Design review of a minibinder against an actinomycete SCP2 domain-containing protein

Target, an SCP2 domain-containing protein from Actinomycetes: MSDAQNRFEELRPVIDSTSGDDLVEQIAKQPEGIDGVLDLVFELTPSTFKAEKTRKQQGTFLYEISTPEGAKHYHVEIDHGECRIGKGIPAEHKVKIGVALPDFLQMTTGKLAGPQAFMTGKLKVSGNTFFAMKWRDWFSTL

Starting binder, 77 residues: MSKEELKEKARELIRELKERLKAKGQTLEKVALEGIDEDVSALAFVIVEYGESLDGLPEEDLKEFIERLEKAIKKYQ

Structure prediction before any mutation:
């Protein structure tokens, strides 16, 4: 496993054993802080990418992750078999996914399924929601 | 097919999927909330978001949605 994956494995028990404000507090206490943990997640995301399933696909996901330090923005660009990760708000996006930090982290480990998060009001999805649904086809949990 | 014809086809498939789920003691809501079937859960997500009118769904996505509905229906025949 890479250093990044090893670091995520250290965080996984914390992410899966706590929730809500307690999880936010535990993540904020990490040496890299909230920003560093989010950077780690998005650094690992391309390693789960299934390029062949995107040959006829193009579009950008905008993640808006709510934290006590303010909203954090990451984008994932899909372009015919390639994905590119960026920090910040892109020039355009096909879909925006709003989610609180603890729920986002539990989705990355697989503890919280996307459809379940949506049905319980934990995801705020705007734009092309059908495109959002295809994330699970193109990326695995970490 | 026109976009309106595709929407009507999708509505027919949604009705059929619901009936087949019902025959197995299930609903779209229960499958989604309990994670019983990932493919059906994803379809339930789209149905909840767009409604059965499907008005906000672009034509290319509507065609793909129909294909996914047809696959799910075959699973529950």
């Amino acid at each position: 496993m890479s250093d990044a994956q090893n670091r995520f494995e250290e965080l996984r028990p914390v992410i899966d054993s706590t929730s809500g404000d307690d999880l936010v507090e535990q993540i904020a206490k990490q040496p890299e802080g909230i920003d560093g943990v989010l950077d780690l997640v998005f650094e690992l995301t391309p390693s789960t990418f299934k390029a062949e399933k995107t040959r006829k696909q193009q579009g950008t996901f905008l993640y808006e992750i709510s934290t006590p330090e303010g909203a954090k923005h990451y984008h994932v660009e899909i372009d015919h078999g390639e994905c590119r990760i960026g920090k910040g708000i892109p020039a355009e996006h096909k879909v925006k996914i709003g989610v609180a930090l603890p729920d986002f982290l539990q989705m990355t480990t697989g503890k919280l399924a996307g459809p379940q998060a949506f049905m319980t009001g934990k995801l705020k999805v705007s734009g092309n929601t059908f495109f959002a649904m295809k994330w699970r086809d193109w990326f695995s949990t970490l | 097919m026109s976009k309106e014809e595709l929407k009507e086809k999708a509505r027919e498939l949604i009705r059929e999927l619901k009936e087949r789920l019902k025959a197995k003691g299930q609903t779209l809501e229960k499958v989604a909330l309990e994670g019983i079937d990932e493919d059906v859960s994803a379809l339930a997500f789209v149905i909840v978001e767009y409604g059965e009118s499907l008005d906000g769904l672009p034509e290319e996505d509507l065609k793909e949605f129909i294909e996914r509905l047809e696959k799910a229906i075959k699973k529950y025949q």

The site is largely helical. Binder helix 3 lies across the target's Pro115, Phe118, Met119, Thr129, Phe130 and Met133, while helix 2 reaches Met119 and helix 4 gathers around Phe130. The target's Lys134, Arg136 and Asp137 supply salt bridges. Residues numbered above 77 always belong to the target.

All structures and outcomes here come from computational prediction, with no assay behind them. Each design is made from, and compared with, the best so far, called the reference.

The first design carries Leu33Tyr in helix 2, where the leucine only grazes the target's Gln116, Met119 and Thr120. The result is a large predicted loss. The binder can no longer be placed reliably, so the tyrosine's contacts are unknown; its ring may be too bulky for this edge.

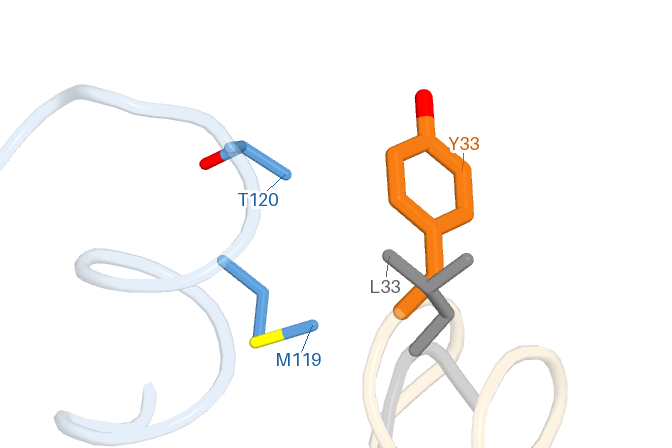
Binder edit Leu33Tyr beside target Met119 and Thr120, with the old side chain gray, the new one orange and target residues blue. These views use one predicted model apiece and draw its polar contacts as dashes; the description keeps to bonds found in a majority of the models.

Asp61Glu lengthens a helix 4 residue that hydrogen-bonds to target Asn128, rests against Phe130 and pairs with Lys134. It is predicted to impair binding severely. Glutamate keeps Asn128 and Phe130 but loses the salt bridge, while binder Ala42 parts from Met133 and Val48 from Phe118. Since the charge is unchanged, the extra methylene probably shifts how the binder sits.

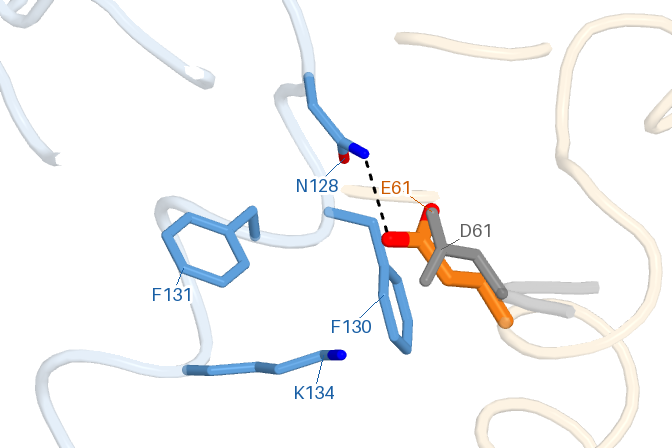
Asp61Glu with target Asn128, Phe130, Phe131 and Lys134.

In helix 3, Glu49Tyr replaces a glutamate lying against target Thr129. This brings a predicted gain, and the design becomes the reference. The tyrosine retains that contact, hydrogen-bonds to Thr129 and also reaches Phe118. A ring with a polar tip plausibly suits a spot where nonpolar surface meets hydrogen-bonding groups.

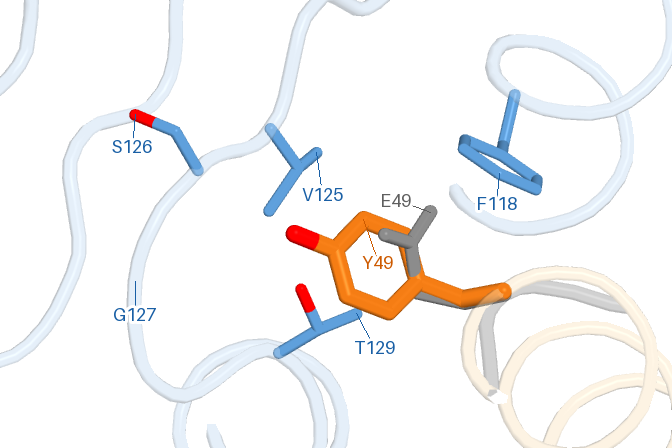
Glu49Tyr near target Phe118, Val125, Gly127 and Thr129.

Glu38Asp/Arg68Glu alters binder Glu38, which pairs with target Arg136, and Arg68, which pairs with Asp137 and leans on Met133. A large predicted loss follows, with no dependable model of the complex. Placing an acid near Asp137 may cause repulsion, and the shorter Asp38 may fall short of Arg136, but this design cannot separate the effects.

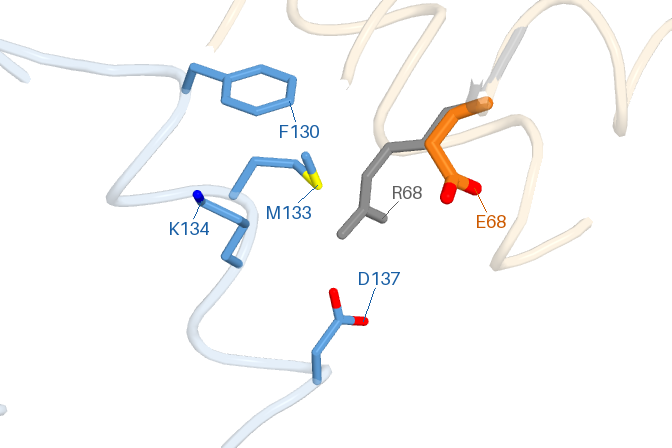
Arg68Glu, overlaid on the earlier design's pose, with target Phe130, Met133, Lys134 and Asp137.

Asp61Ile/Glu64Asp changes binder acids that both touch target Phe130; Asp61 also hydrogen-bonds to Asn128, and Glu64 forms a salt bridge with Lys134. Together the edits are predicted to impair binding greatly, and the binder's position becomes uncertain. An isoleucine side chain cannot hydrogen-bond and aspartate has less reach than glutamate, so either could contribute.

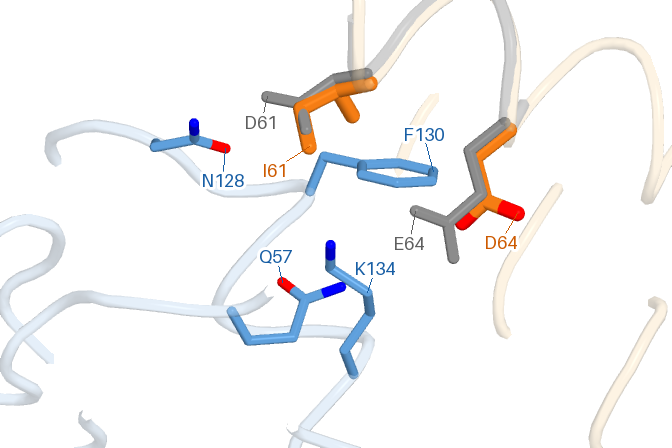
Asp61Ile/Glu64Asp, overlaid on the earlier design's pose, with target Asn128, Phe130 and Lys134.

The next design is Tyr49Phe/Glu64Lys. Binder Tyr49 contacts Phe118 and hydrogen-bonds to Thr129, while Glu64 lies on Phe130 and pairs with Lys134. The predicted loss is large, and no trustworthy arrangement emerges. A lysine facing the target's Lys134 is a plausible cause, although the missing tyrosine hydroxyl may matter too.

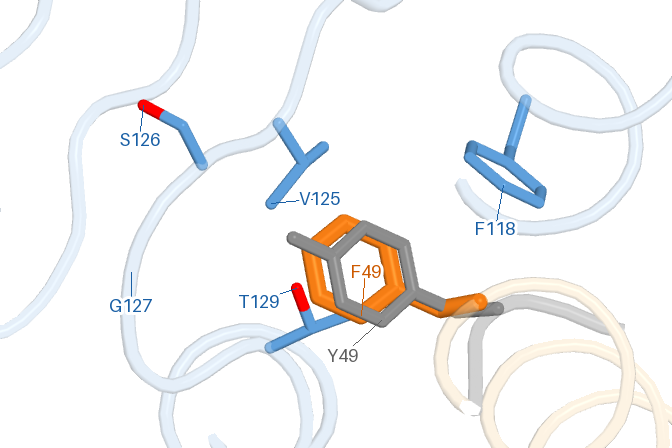
Tyr49Phe, superimposed on the earlier design's pose, with target Phe118, Gly127 and Thr129.

Phe45Met exchanges a ring in the middle of helix 3 that touches target Phe118, Val125, Thr129 and Met133. The edit is predicted to improve binding and joins Tyr49 in the reference. Methionine keeps only Phe118 and Met133, so the contacts alone do not explain the gain. A flexible chain may let the surrounding helix settle better than a rigid ring does.

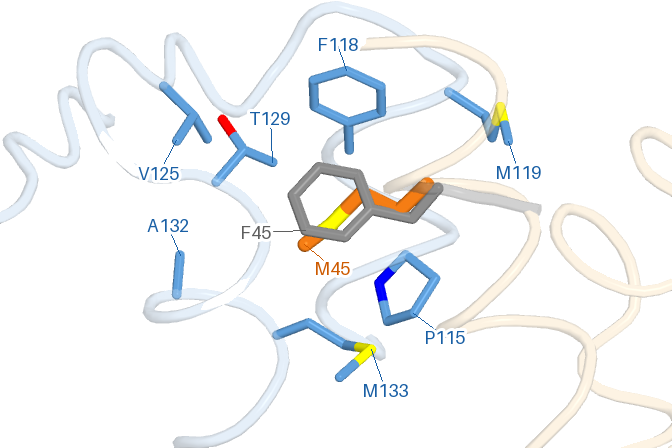
Phe45Met among target Phe118, Val125, Thr129 and Met133.

Glu38Ile/Glu64Tyr replaces the binder's salt-bridge partners for Arg136 and Lys134, the latter partner also touching Phe130. It gives a large predicted loss. The complex is too uncertain to read new contacts from. Removing negative charge opposite these basic target residues is a likely reason, though neither edit is tested alone.

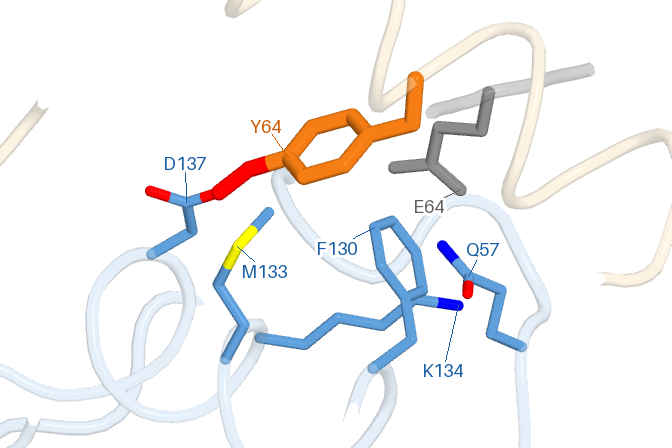
Glu64Tyr with target Phe130, Met133, Lys134 and Asp137.

In the current reference, binder Asp39 pairs with Arg136 and Phe65 sits against Phe130. Asp39Asn/Phe65Val changes both and is predicted to impair binding sharply. Asn39 finds no lasting partner, while Val65 still meets Phe130. Binder Leu33 also loses its backbone hydrogen bond to Gln116, and Arg68 leaves Met133. The neutralized charge, the smaller side chain at 65, or both may unsettle the fit.

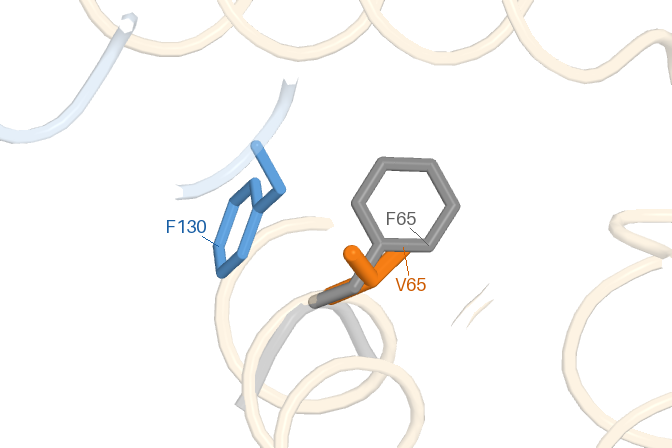
Phe65Val beside target Phe130.

Leu33Gly/Phe65Met removes a leucine that touches target Met119 and bonds through its backbone to Gln116, and replaces the ring next to Phe130. The outcome is a large predicted loss. Gly33 preserves the backbone bond but not the Met119 contact, Met65 stays on Phe130, and binder Glu64 ends up near the like-charged Asp137. Glycine may loosen helix 2, or position 65 may need its ring.

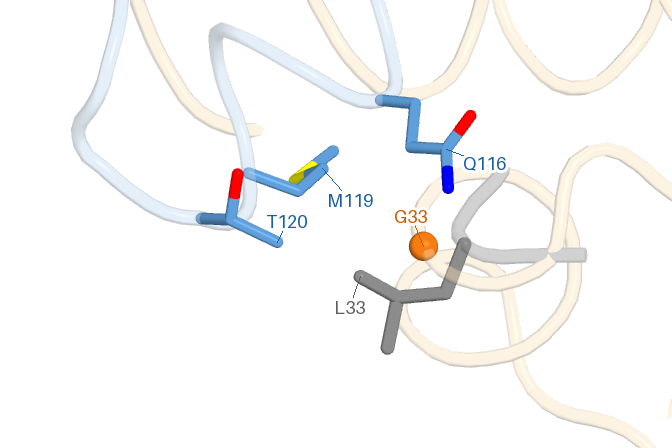
Leu33Gly with target Gln116, Met119 and Thr120.

Arg68Glu now appears by itself, replacing an arginine that lies along target Phe130 and Met133 and pairs with Asp137. Predicted binding is strongly impaired. The glutamate makes no stable contact, binder Glu38 loses Arg136, and Met45 loses Met133. Arginine seems to offer both a long chain for packing and a charge complementary to Asp137, which also fits the earlier design containing this edit.

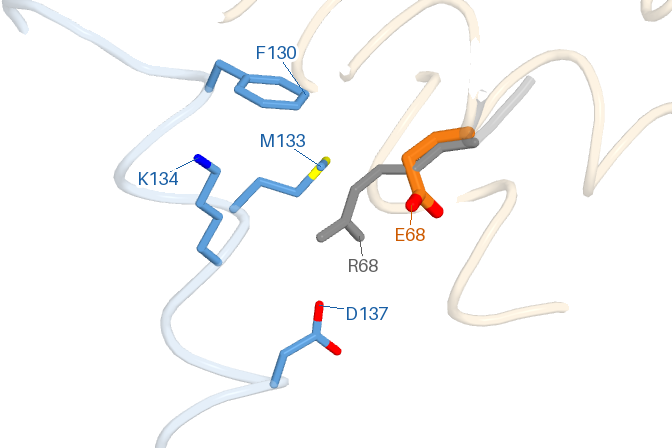
Arg68Glu facing target Phe130, Met133, Lys134 and Asp137.

Leu57Thr falls in the binder loop before helix 4, where the leucine rests on target Phe130. The predicted loss is large. Threonine does not keep hold of the target, probably because it is too short and polar to help cover that ring.

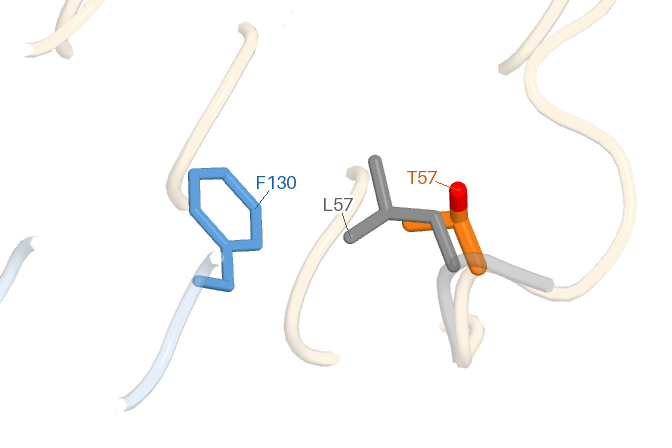
Leu57Thr next to target Phe130.

Met45Phe/Val48Ile restores the starting ring where methionine touches Phe118 and Met133, and enlarges a binder valine that contacts Phe118 and Met119. The pair is predicted to impair binding. Phe45 recovers its original partners, Ile48 keeps those of valine, and binder Glu29 reaches Met119. Broader contact thus need not mean a better fit. The result agrees with the earlier preference for Met45, though Ile48 may share responsibility.

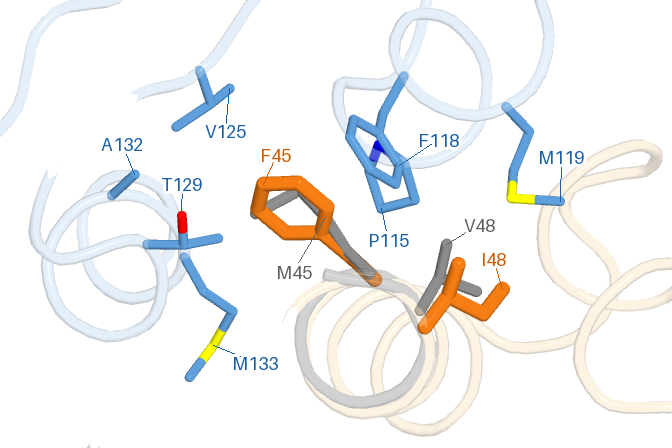
Met45Phe/Val48Ile with target Phe118, Met119, Val125, Thr129 and Met133.

Gly35Arg/Tyr49Glu adds a side chain at a binder loop position with no lasting target contact, and reverts a tyrosine that now touches Phe118 and Thr129 and bonds to the Gly127 backbone. This is a predicted gain, and both edits enter the reference. Arg35 hydrogen-bonds to the backbone of target Gly110 and Lys111 and lies along Ala113 and Gln116. Glu49 touches only Thr129, and binder Met45 leaves Met133. Because tyrosine earlier outperforms glutamate at 49, the arginine's reach into the target loop is the likelier source, but no design isolates it.

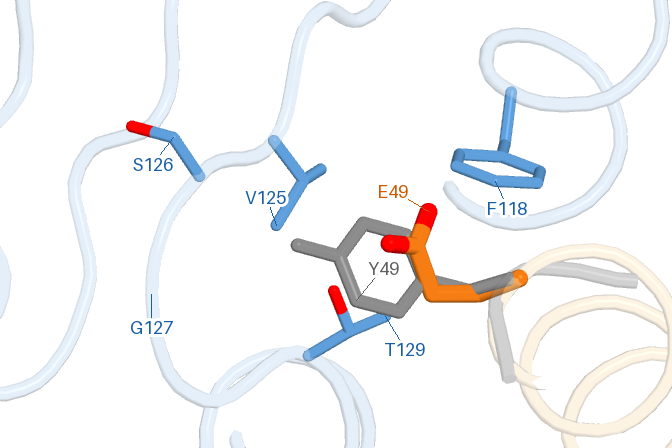
Tyr49Glu near target Phe118, Val125, Gly127 and Thr129.

Met45Tyr replaces a methionine that by now sits against target Pro115, Phe118 and Thr129. A predicted loss results. Tyrosine trades Pro115 for Met133, and like charges approach elsewhere, binder Glu64 nearing Asp137 and Arg68 nearing Arg136. As with phenylalanine, a rigid ring here may seat the binder less favorably.

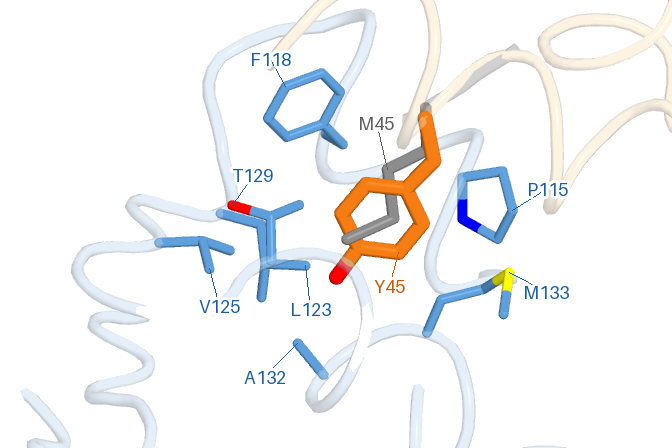
Met45Tyr among target Pro115, Phe118, Thr129 and Met133.

Ala32Lys puts a long, charged chain where a helix 2 alanine meets target Met119. It is predicted to impair binding substantially. Lysine still touches Met119, but the backbone bond from binder Leu33 to Gln116 disappears, as does the contact between Met45 and Thr129. Accommodating lysine beside this nonpolar surface may displace its neighbors.

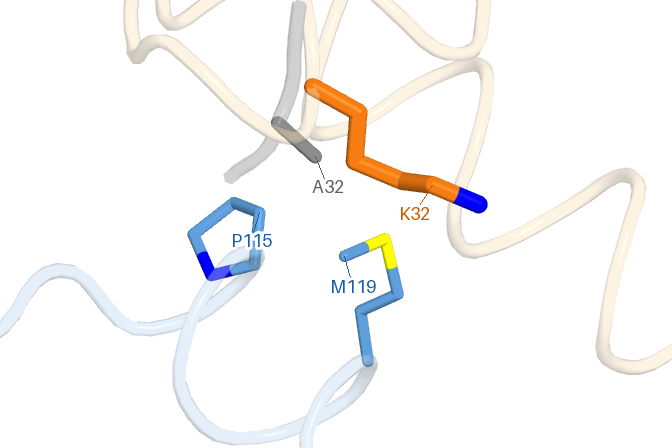
Ala32Lys beside target Pro115 and Met119.

Ala32Pro changes the same alanine on Met119 and gives a predicted loss, smaller than that with lysine. Proline merely brushes Gln116. Binder Val31 now meets Met119 and Thr120, and Leu33 meets Pro115, but Arg35 lets go of Gly110, Lys111 and Ala113. Proline's constrained backbone probably reshapes the end of helix 2 and draws the arginine away.

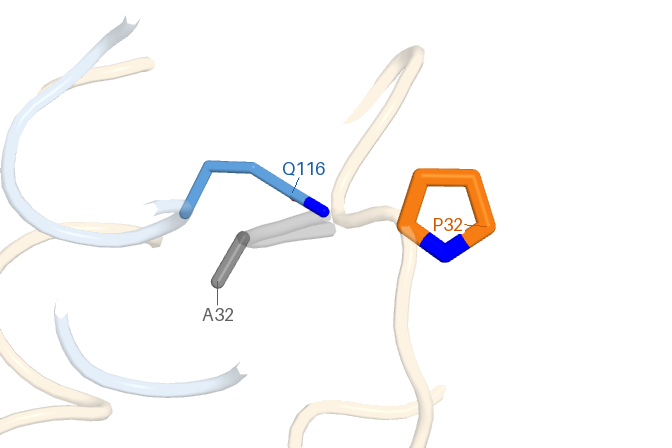
Ala32Pro near target Gln116, with the old binder overlaid on the new pose.

Tyr50Ala trims a helix 3 residue that lies against target Thr129 and hydrogen-bonds to the backbone of Thr129 and Phe130. The edit is predicted to impair binding. Alanine makes no persistent contact, and binder Arg35 loses its bond to Lys111. New packing of binder Ala32 on Pro115, Met45 on Met133 and Val46 on Thr129 apparently cannot replace the tyrosine's anchoring.

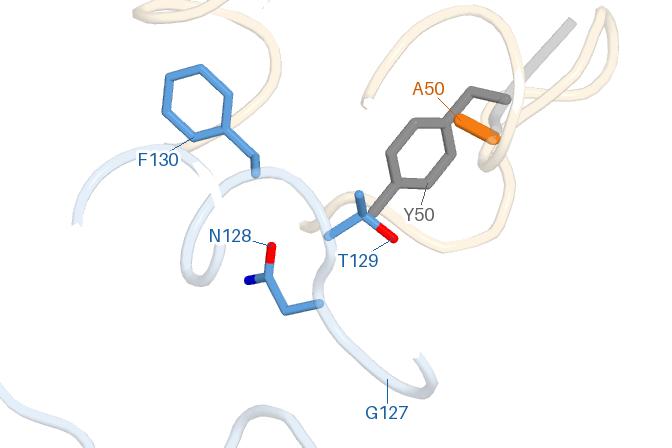
Tyr50Ala with target Gly127, Asn128, Thr129 and Phe130.

The best design overall is the reference produced by Gly35Arg/Tyr49Glu. With position 49 back to glutamate, it differs from the start only by Gly35Arg/Phe45Met. It shows a large predicted gain over the start, and its interface is modelled with confidence.

Final binder: MSKEELKEKARELIRELKERLKAKGQTLEKVALERIDEDVSALAMVIVEYGESLDGLPEEDLKEFIERLEKAIKKYQ

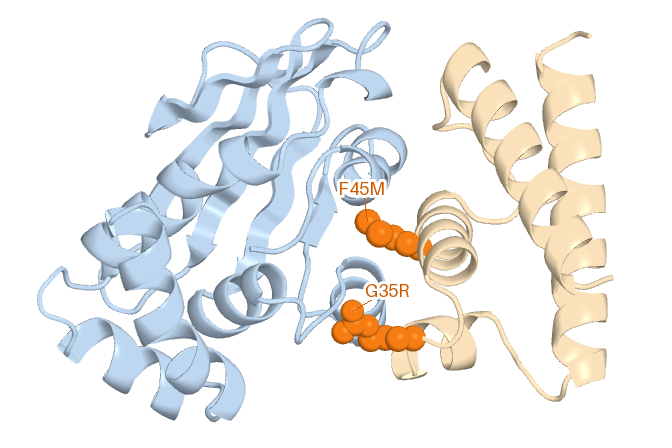
The final complex, with the target pale blue, the binder pale orange and the side chains from Gly35Arg/Phe45Met as orange spheres.

The predictions favor a largely nonpolar helix 3 face, built from binder Ala42, Met45, Val46 and Val48, over the target's Pro115, Phe118, Met119, Phe130 and Met133. At 45, flexible methionine is preferred to phenylalanine or tyrosine. Target Phe130 appears to want close cover from binder Leu57 and helix 4, including Phe65, though the evidence at 65 comes only from paired edits.

Around this core, the predictions favor side chains that can hydrogen-bond to target backbone: Tyr50 at Thr129 and Phe130, and probably Arg35 at Gly110 and Lys111. Tyrosine at 49 helps as a single edit and remains untested alongside Arg35. The favored polar pattern sets binder Asp61 by Asn128 and Arg68 by Asp137 and, on less direct evidence, Glu64 by Lys134 and acids at 38 and 39 by Arg136. The changes to avoid are reversing the charge at 68, lengthening Asp61, putting a small polar residue at 57, trimming Tyr50, and placing lysine or proline at 32 or tyrosine at 33, where alanine and leucine remain the preferred partners for target Met119.